Designing a minibinder for a mycobacterial Rieske protein

The surface covered by the binder was a patch of short strands and adjoining loops on a Rieske (2Fe-2S) domain-containing protein from Mycobacterium. It offered a tyrosine and a methionine to pack against, a glutamate, and stretches of backbone open to hydrogen bonding. All structures and binding effects described here were inferred by computation, and none was observed in an experiment.

Target sequence: MGWQALCSEHEVIADEVKECTLADGTSVIAVRSTSGEVRVFQGTCPHQQRTLADAYVCEDVLTCSAHMWEFDVHTGEGINGTLSRLAAYPTKVDGDDVFVDTSRVKPVTW

Starting binder, 63 residues: VPLDAQAEASYDRELEREKRRATRMLEGLGPGVQRRLYFESLRRFRRKMLVRLAAEQAARAAA

The binder approached with two helices. On the first, Y11 and K19 hydrogen-bonded to the target's backbone between S65 and H67. On the second, R35 bonded to the backbone of target D54 and A55, F39 and L42 covered target M68, and R43, R46 and R47 formed salt bridges with target E70. Each candidate was made by swapping binder residues in the best design so far, called the reference, and was compared with it.

The first candidate swapped F to V at position 39 and R to L at position 43, and it came out behind in the prediction. In the reference, F39 lay against target Y56, T63, S65 and M68, while R43 paired with target E70. The candidate could not be placed reliably on the target, so lost packing and lost charge were only plausible explanations.

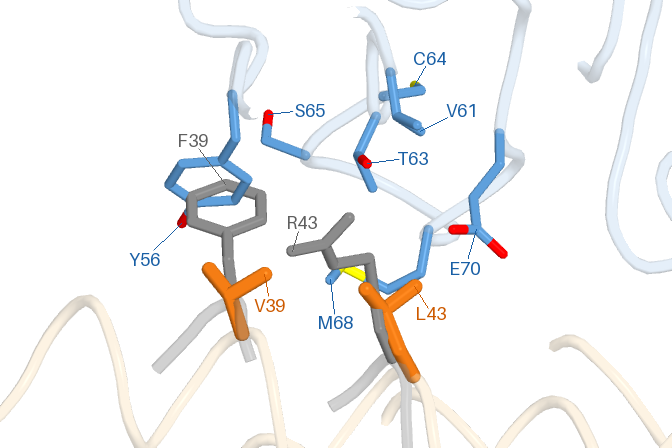
F to V at position 39 and R to L at position 43, with old side chains gray, new ones orange, and target residues including Y56, M68 and E70 blue. The close-ups each come from a single predicted structure, whose polar contacts are dashed; only those that persist from model to model count as bonds in the text.

Swapping P to M at position 2, L to N at position 15 and L to W at position 42 gave a candidate far inferior by the score. P2, in the binder's opening loop, had touched target L83, and both leucines had rested on target M68. No dependable complex emerged. A polar asparagine or a bulky tryptophan may have disturbed the cover over that methionine.

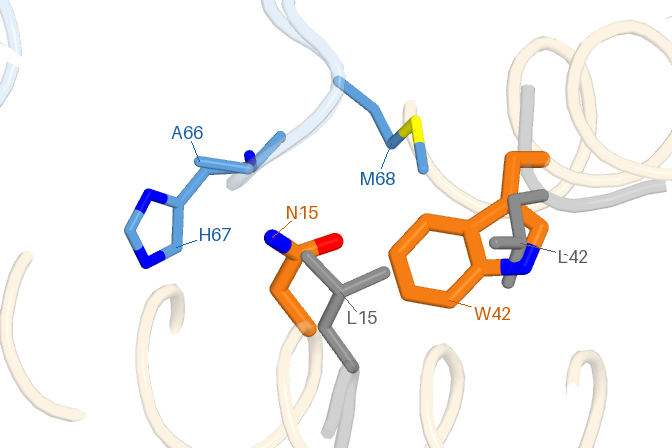
L to N at position 15 and L to W at position 42, near target A66, H67 and M68.

With P to L at position 2, E to Y at position 16 and R to V at position 35, the design fell far behind in the prediction. Its placement was uncertain. Binder E16 had only grazed target A66, so a likelier cost lay at position 35, where valine could not reproduce the arginine's hydrogen bonds to the target backbone.

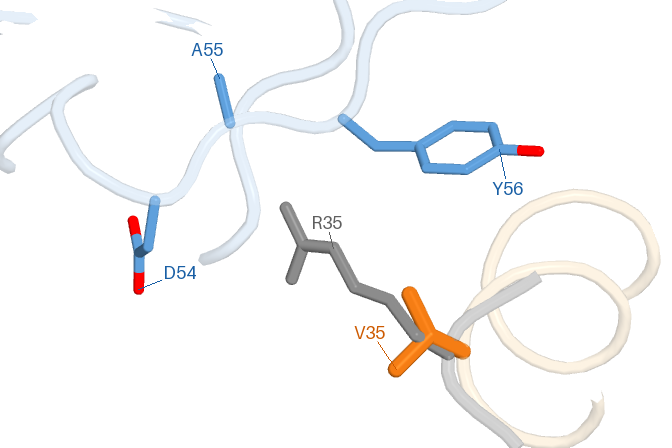
R to V at position 35, beside target D54, A55 and Y56.

A lone swap, F to K at position 39, was far inferior by the score. The model found no convincing arrangement, but here the loss belonged to a single position. Lysine probably put a charge where the flat, nonpolar ring had fitted against target Y56 and M68.

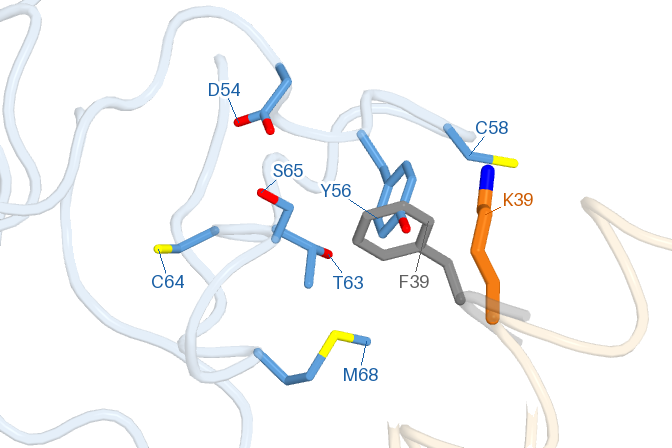
F to K at position 39, among target Y56, T63, S65 and M68.

Next came R to K at position 36 and R to W at position 47, which finished behind in the prediction. The lysine scarcely reached target Y56, where the arginine had packed. The tryptophan still touched target N80 but gave up the salt bridge to target E70, and binder R43 slipped off target T63. Any of these losses could have mattered.

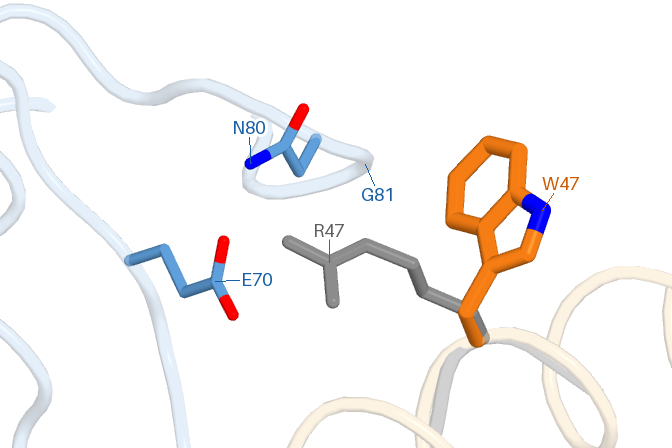
R to W at position 47, with target E70, N80 and G81.

The candidate with F to G at position 39 and E to G at position 40 came out far behind in the prediction, with no trustworthy bound structure. Binder E40 had hardly met target Y56, so removal of the F39 ring seemed the greater loss. Adjacent glycines may also have loosened the second helix.

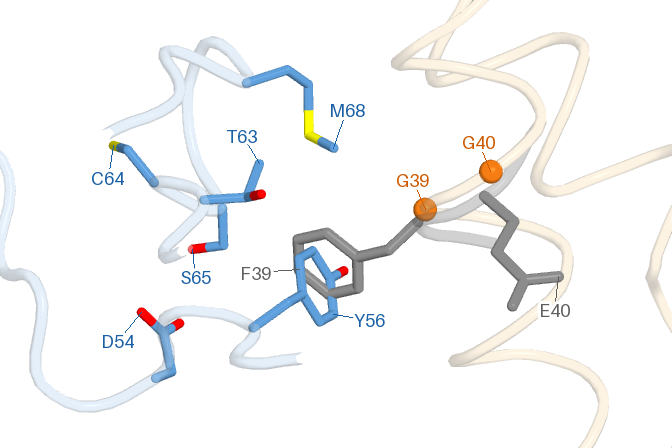
F to G at position 39 and E to G at position 40, facing target Y56, T63 and M68.

Changing P to Y at position 2 and R to E at position 43 proved inferior by the score. The tyrosine kept the contact with target L83, and binder Y11 gained packing on target W69. The glutamate hydrogen-bonded to target T63 but set a negative charge beside target E70. Repulsion in place of a salt bridge probably outweighed the gains.

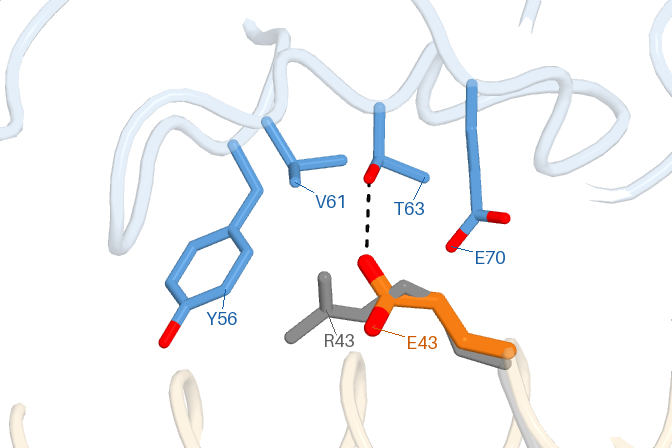
R to E at position 43, next to target T63 and E70.

A lone swap, R to N at position 46, came out ahead in the prediction and became the reference. The arginine, on the second helix, had bonded to target E70, T82 and the backbone of M68 and N80. Asparagine still packed on target M68 but bonded to the backbone of target H67. Elsewhere, binder P2, L3 and E8 reached target W110, L83 and H47 respectively, while binder L15 left target M68. The shorter side chain may have let the binder's front end settle closer, repaying the lost salt bridge.

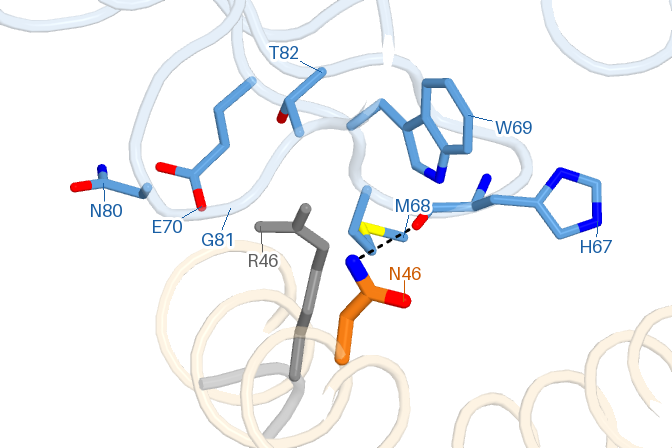
R to N at position 46, with target H67, M68, E70, N80 and T82.

Together, L to V at position 15, R to Y at position 36 and R to W at position 43 were far inferior by the score. Contacts at the first two positions hardly changed. Tryptophan left target T63 for N80 and held target E70 by a hydrogen bond instead of a salt bridge. Binder L3 lost target L83 and binder R35 lost target A55, suggesting a wider shift.

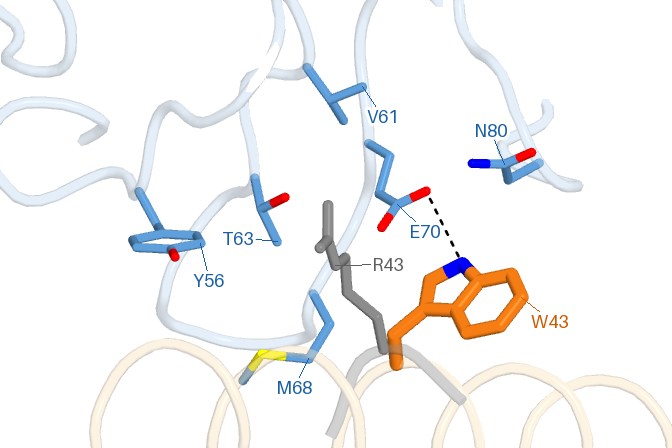
R to W at position 43, near target T63, E70 and N80.

The pairing of R to M at position 43 and K to R at position 48 was superior by the score, and both swaps were carried forward. Methionine kept the packing against target T63 and E70 without the arginine's hydrogen bond or salt bridge. Binder position 48 had no lasting contact before or after. A flexible, uncharged chain apparently sufficed at 43, though the contacts neither explained the gain nor showed which swap earned it.

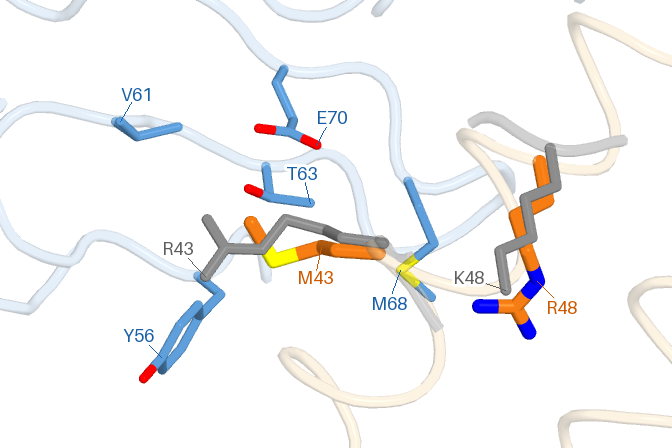
R to M at position 43 and K to R at position 48, with target T63, M68 and E70.

Swapping D to Y at position 12, R to K at position 35 and M to R at position 43 left the design far behind in the prediction and without a reliable placement. In the reference, D12 on the first helix hydrogen-bonded to target Q48 and H67. Since arginine had been workable at 43 earlier, disrupted hydrogen bonds at 12 and 35 were the stronger suspects.

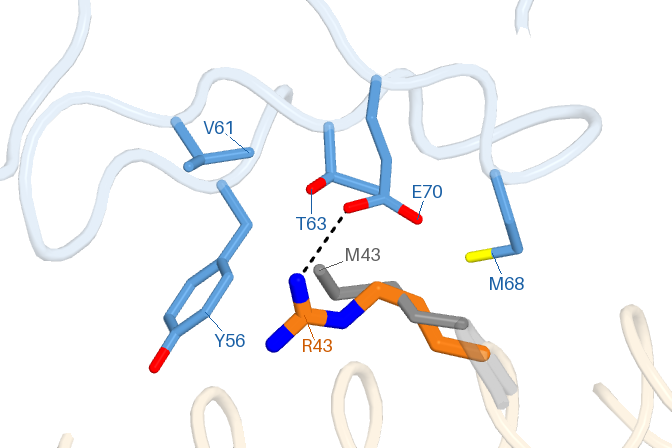
M to R at position 43, beside target T63, M68 and E70.

Another candidate combined K to E at position 19, R to H at position 36 and N to H at position 46, and it was far inferior by the score. Its binding arrangement was unresolved. Binder K19 had bonded to the backbone of target S65 and A66, and glutamate cannot donate hydrogen bonds as lysine does. Histidine may also have fitted poorly where binder N46 now bonded to the backbone of target H67 and M68.

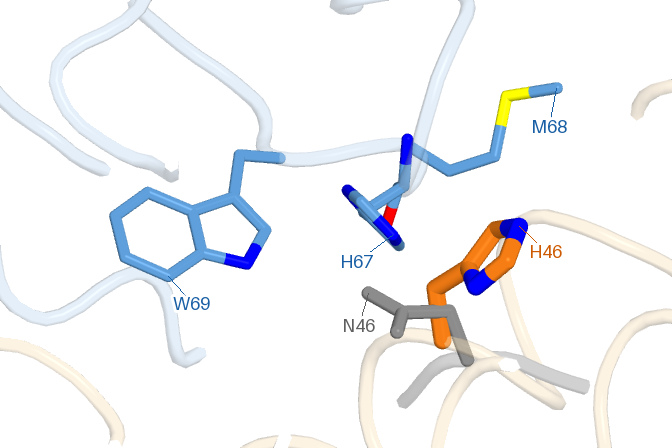
N to H at position 46, against target H67, M68 and W69.

With R to H at position 35, E to T at position 40 and M to K at position 43, the candidate landed far behind in the prediction. Histidine stayed on target Y56 but lost the backbone bonds, threonine made no stable contact, and binder N46 lost its bond to target M68. Lysine restored a salt bridge with target E70, which evidently did not compensate.

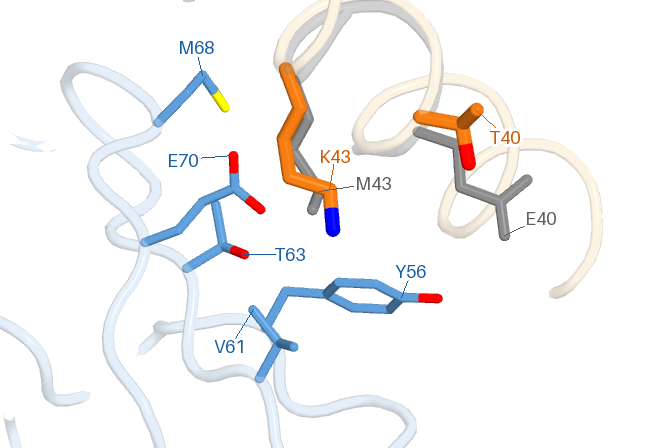
M to K at position 43 and E to T at position 40, near target Y56, T63 and E70.

The combination of L to F at position 3, M to I at position 43 and L to A at position 50 was far inferior by the score. Phenylalanine lost target L83, isoleucine touched target T63 but no longer E70, and alanine gave up faint contacts with target W69, G81 and L83. Binder Y11 also disengaged from target H47 and W69. Keeping side chains nonpolar was apparently not enough when their shapes changed.

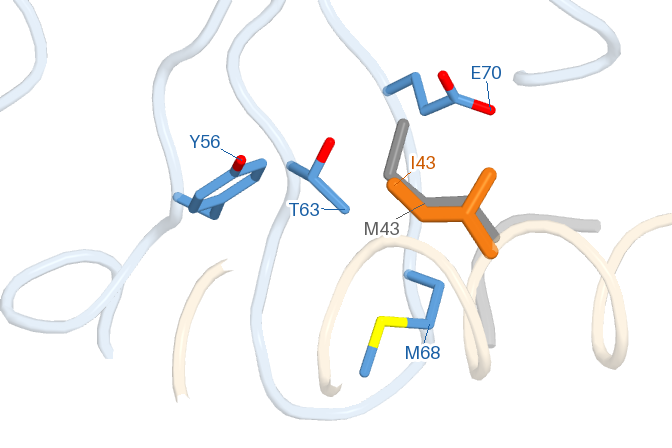
M to I at position 43, with target T63, M68 and E70.

Changing R to Y at position 35 and F to Y at position 39 put the candidate far behind in the prediction. Both tyrosines packed on target Y56, but binder Y35 made no backbone bonds and binder Y39 lost target T63. Binder M43 gained contact with target Y56, while binder E8 stopped packing on target H47. Aromatic packing seemed a poor substitute for the arginine's hydrogen bonds, though the added hydroxyl at 39 may also have hurt.

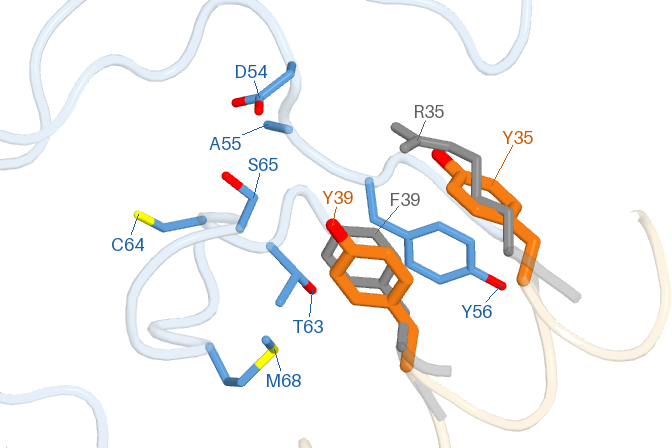
F to Y at position 39 and R to Y at position 35, among target D54, A55, Y56, T63 and M68.

By itself, D to N at position 12 was far inferior by the score. Aspartate had hydrogen-bonded to target Q48 and H67, whereas the similarly sized asparagine merely brushed them. Along the same helix, Y11 lost its packing on target W69 and K19 its bond to target S65. The charged carboxylate probably helped hold that helix in place.

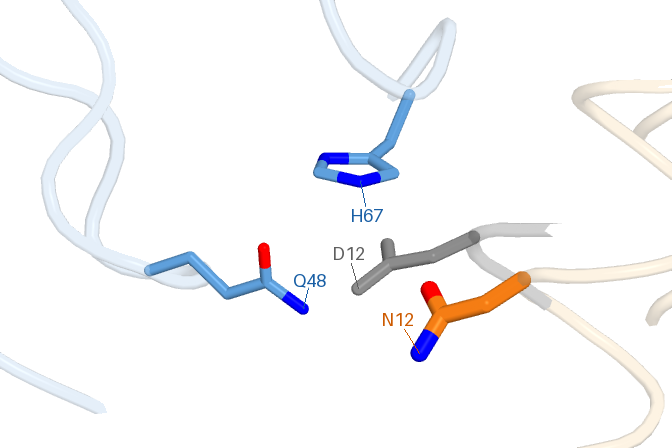
D to N at position 12, facing target Q48 and H67.

A candidate with R to A at position 24, M to L at position 49 and V to P at position 51 came out ahead in the prediction and took over as the reference. None of these positions touched the target consistently, before or after. Binder L50, however, now packed on target W69 and L83, while binder L3 released L83. Proline may have reshaped the helix beside L50, but the effect appeared indirect and no single swap could be credited.

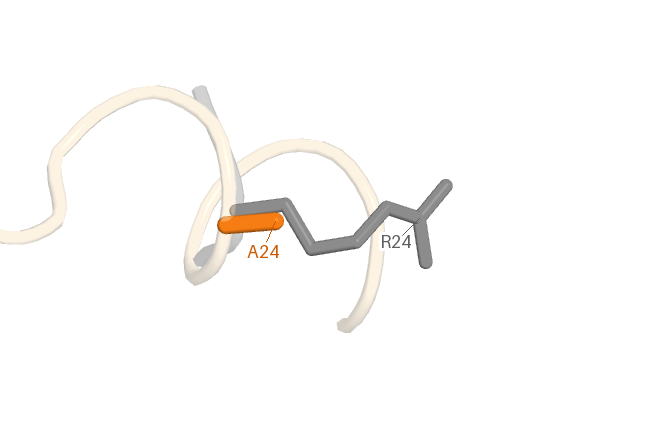
R to A at position 24, with no target residue near enough to be shown.

Swapping R to K at position 35 and N to R at position 46 proved far inferior by the score. Lysine kept target Y56 but lost the backbone bonds. Arginine regained its salt bridge with target E70, and some contacts formed elsewhere, yet binder P2 left target W110 and binder E8 loosened from target H47 and Q48. This partly reversed the earlier change at 46, again suggesting that a long side chain there held the binder's front end away.

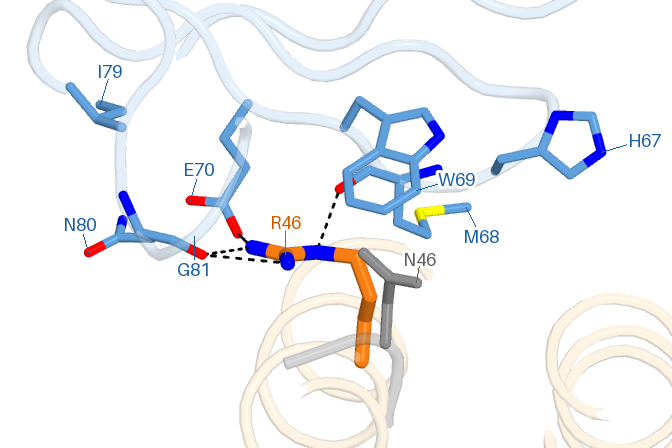
N to R at position 46, near target H67, M68, E70 and N80.

With Y to R at position 11 and R to H at position 47, the design came out far behind in the prediction and could not be positioned with confidence. Binder Y11 had nestled among target H47, H67 and W69, hydrogen-bonding to W69 and the H67 backbone. Arginine probably could not copy that fit, and a mostly neutral histidine was unlikely to keep the salt bridge to target E70.

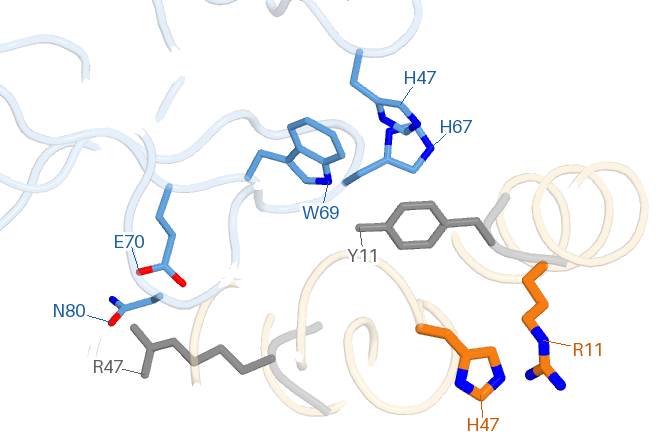
Y to R at position 11 and R to H at position 47, overlaid on the reference's pose, with target H47, H67, W69, E70 and N80.

The best design overall carried R to A at position 24, R to M at position 43, R to N at position 46, K to R at position 48, M to L at position 49 and V to P at position 51. It was far superior to the start by the score, and its interface was predicted with confidence.

Final sequence: VPLDAQAEASYDRELEREKRRATAMLEGLGPGVQRRLYFESLMRFNRRLLPRLAAEQAARAAA

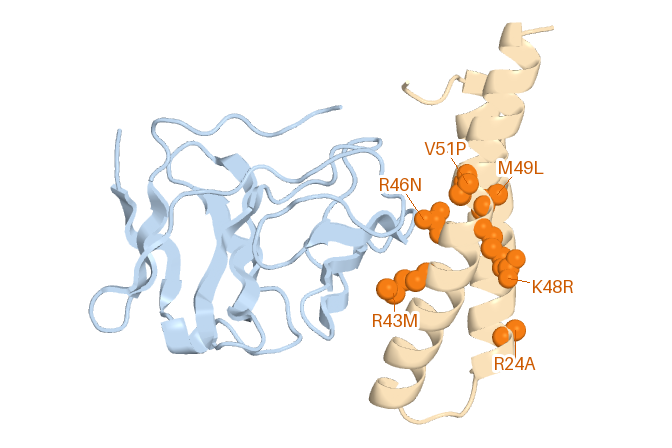
The whole final complex, with the target pale blue, the binder pale orange, and side chains that differ from the start as orange spheres.

For this target, the predictions favored nonpolar packing around target M68, bordered by well-placed hydrogen bonds. On the binder's second helix, that meant phenylalanine at 39, with leucine at 42 and a flexible methionine at 43 alongside. A compact asparagine at 46 and an arginine at 35 engaged the target backbone, arginine at 47 paired with target E70, and leucine at 50 covered target W69 and L83. On the first helix, the favored design used tyrosine at 11, acidic residues at 8 and 12 and leucine at 15 around target H47, Q48 and H67, with lysine at 19 reaching the backbone.

The evidence was cleanest at binder positions 12, 39 and 46, where single swaps argued against neutralizing the aspartate, putting a charge in place of the ring, or using a long arginine in place of the asparagine. Combined swaps also counted against replacing binder R35 or Y11, placing an acid beside target E70, or putting adjacent glycines in the helix. Extra salt bridges to target E70 did not reliably improve predicted binding, which seemed to depend more on side chains that let both helices sit against the target at once.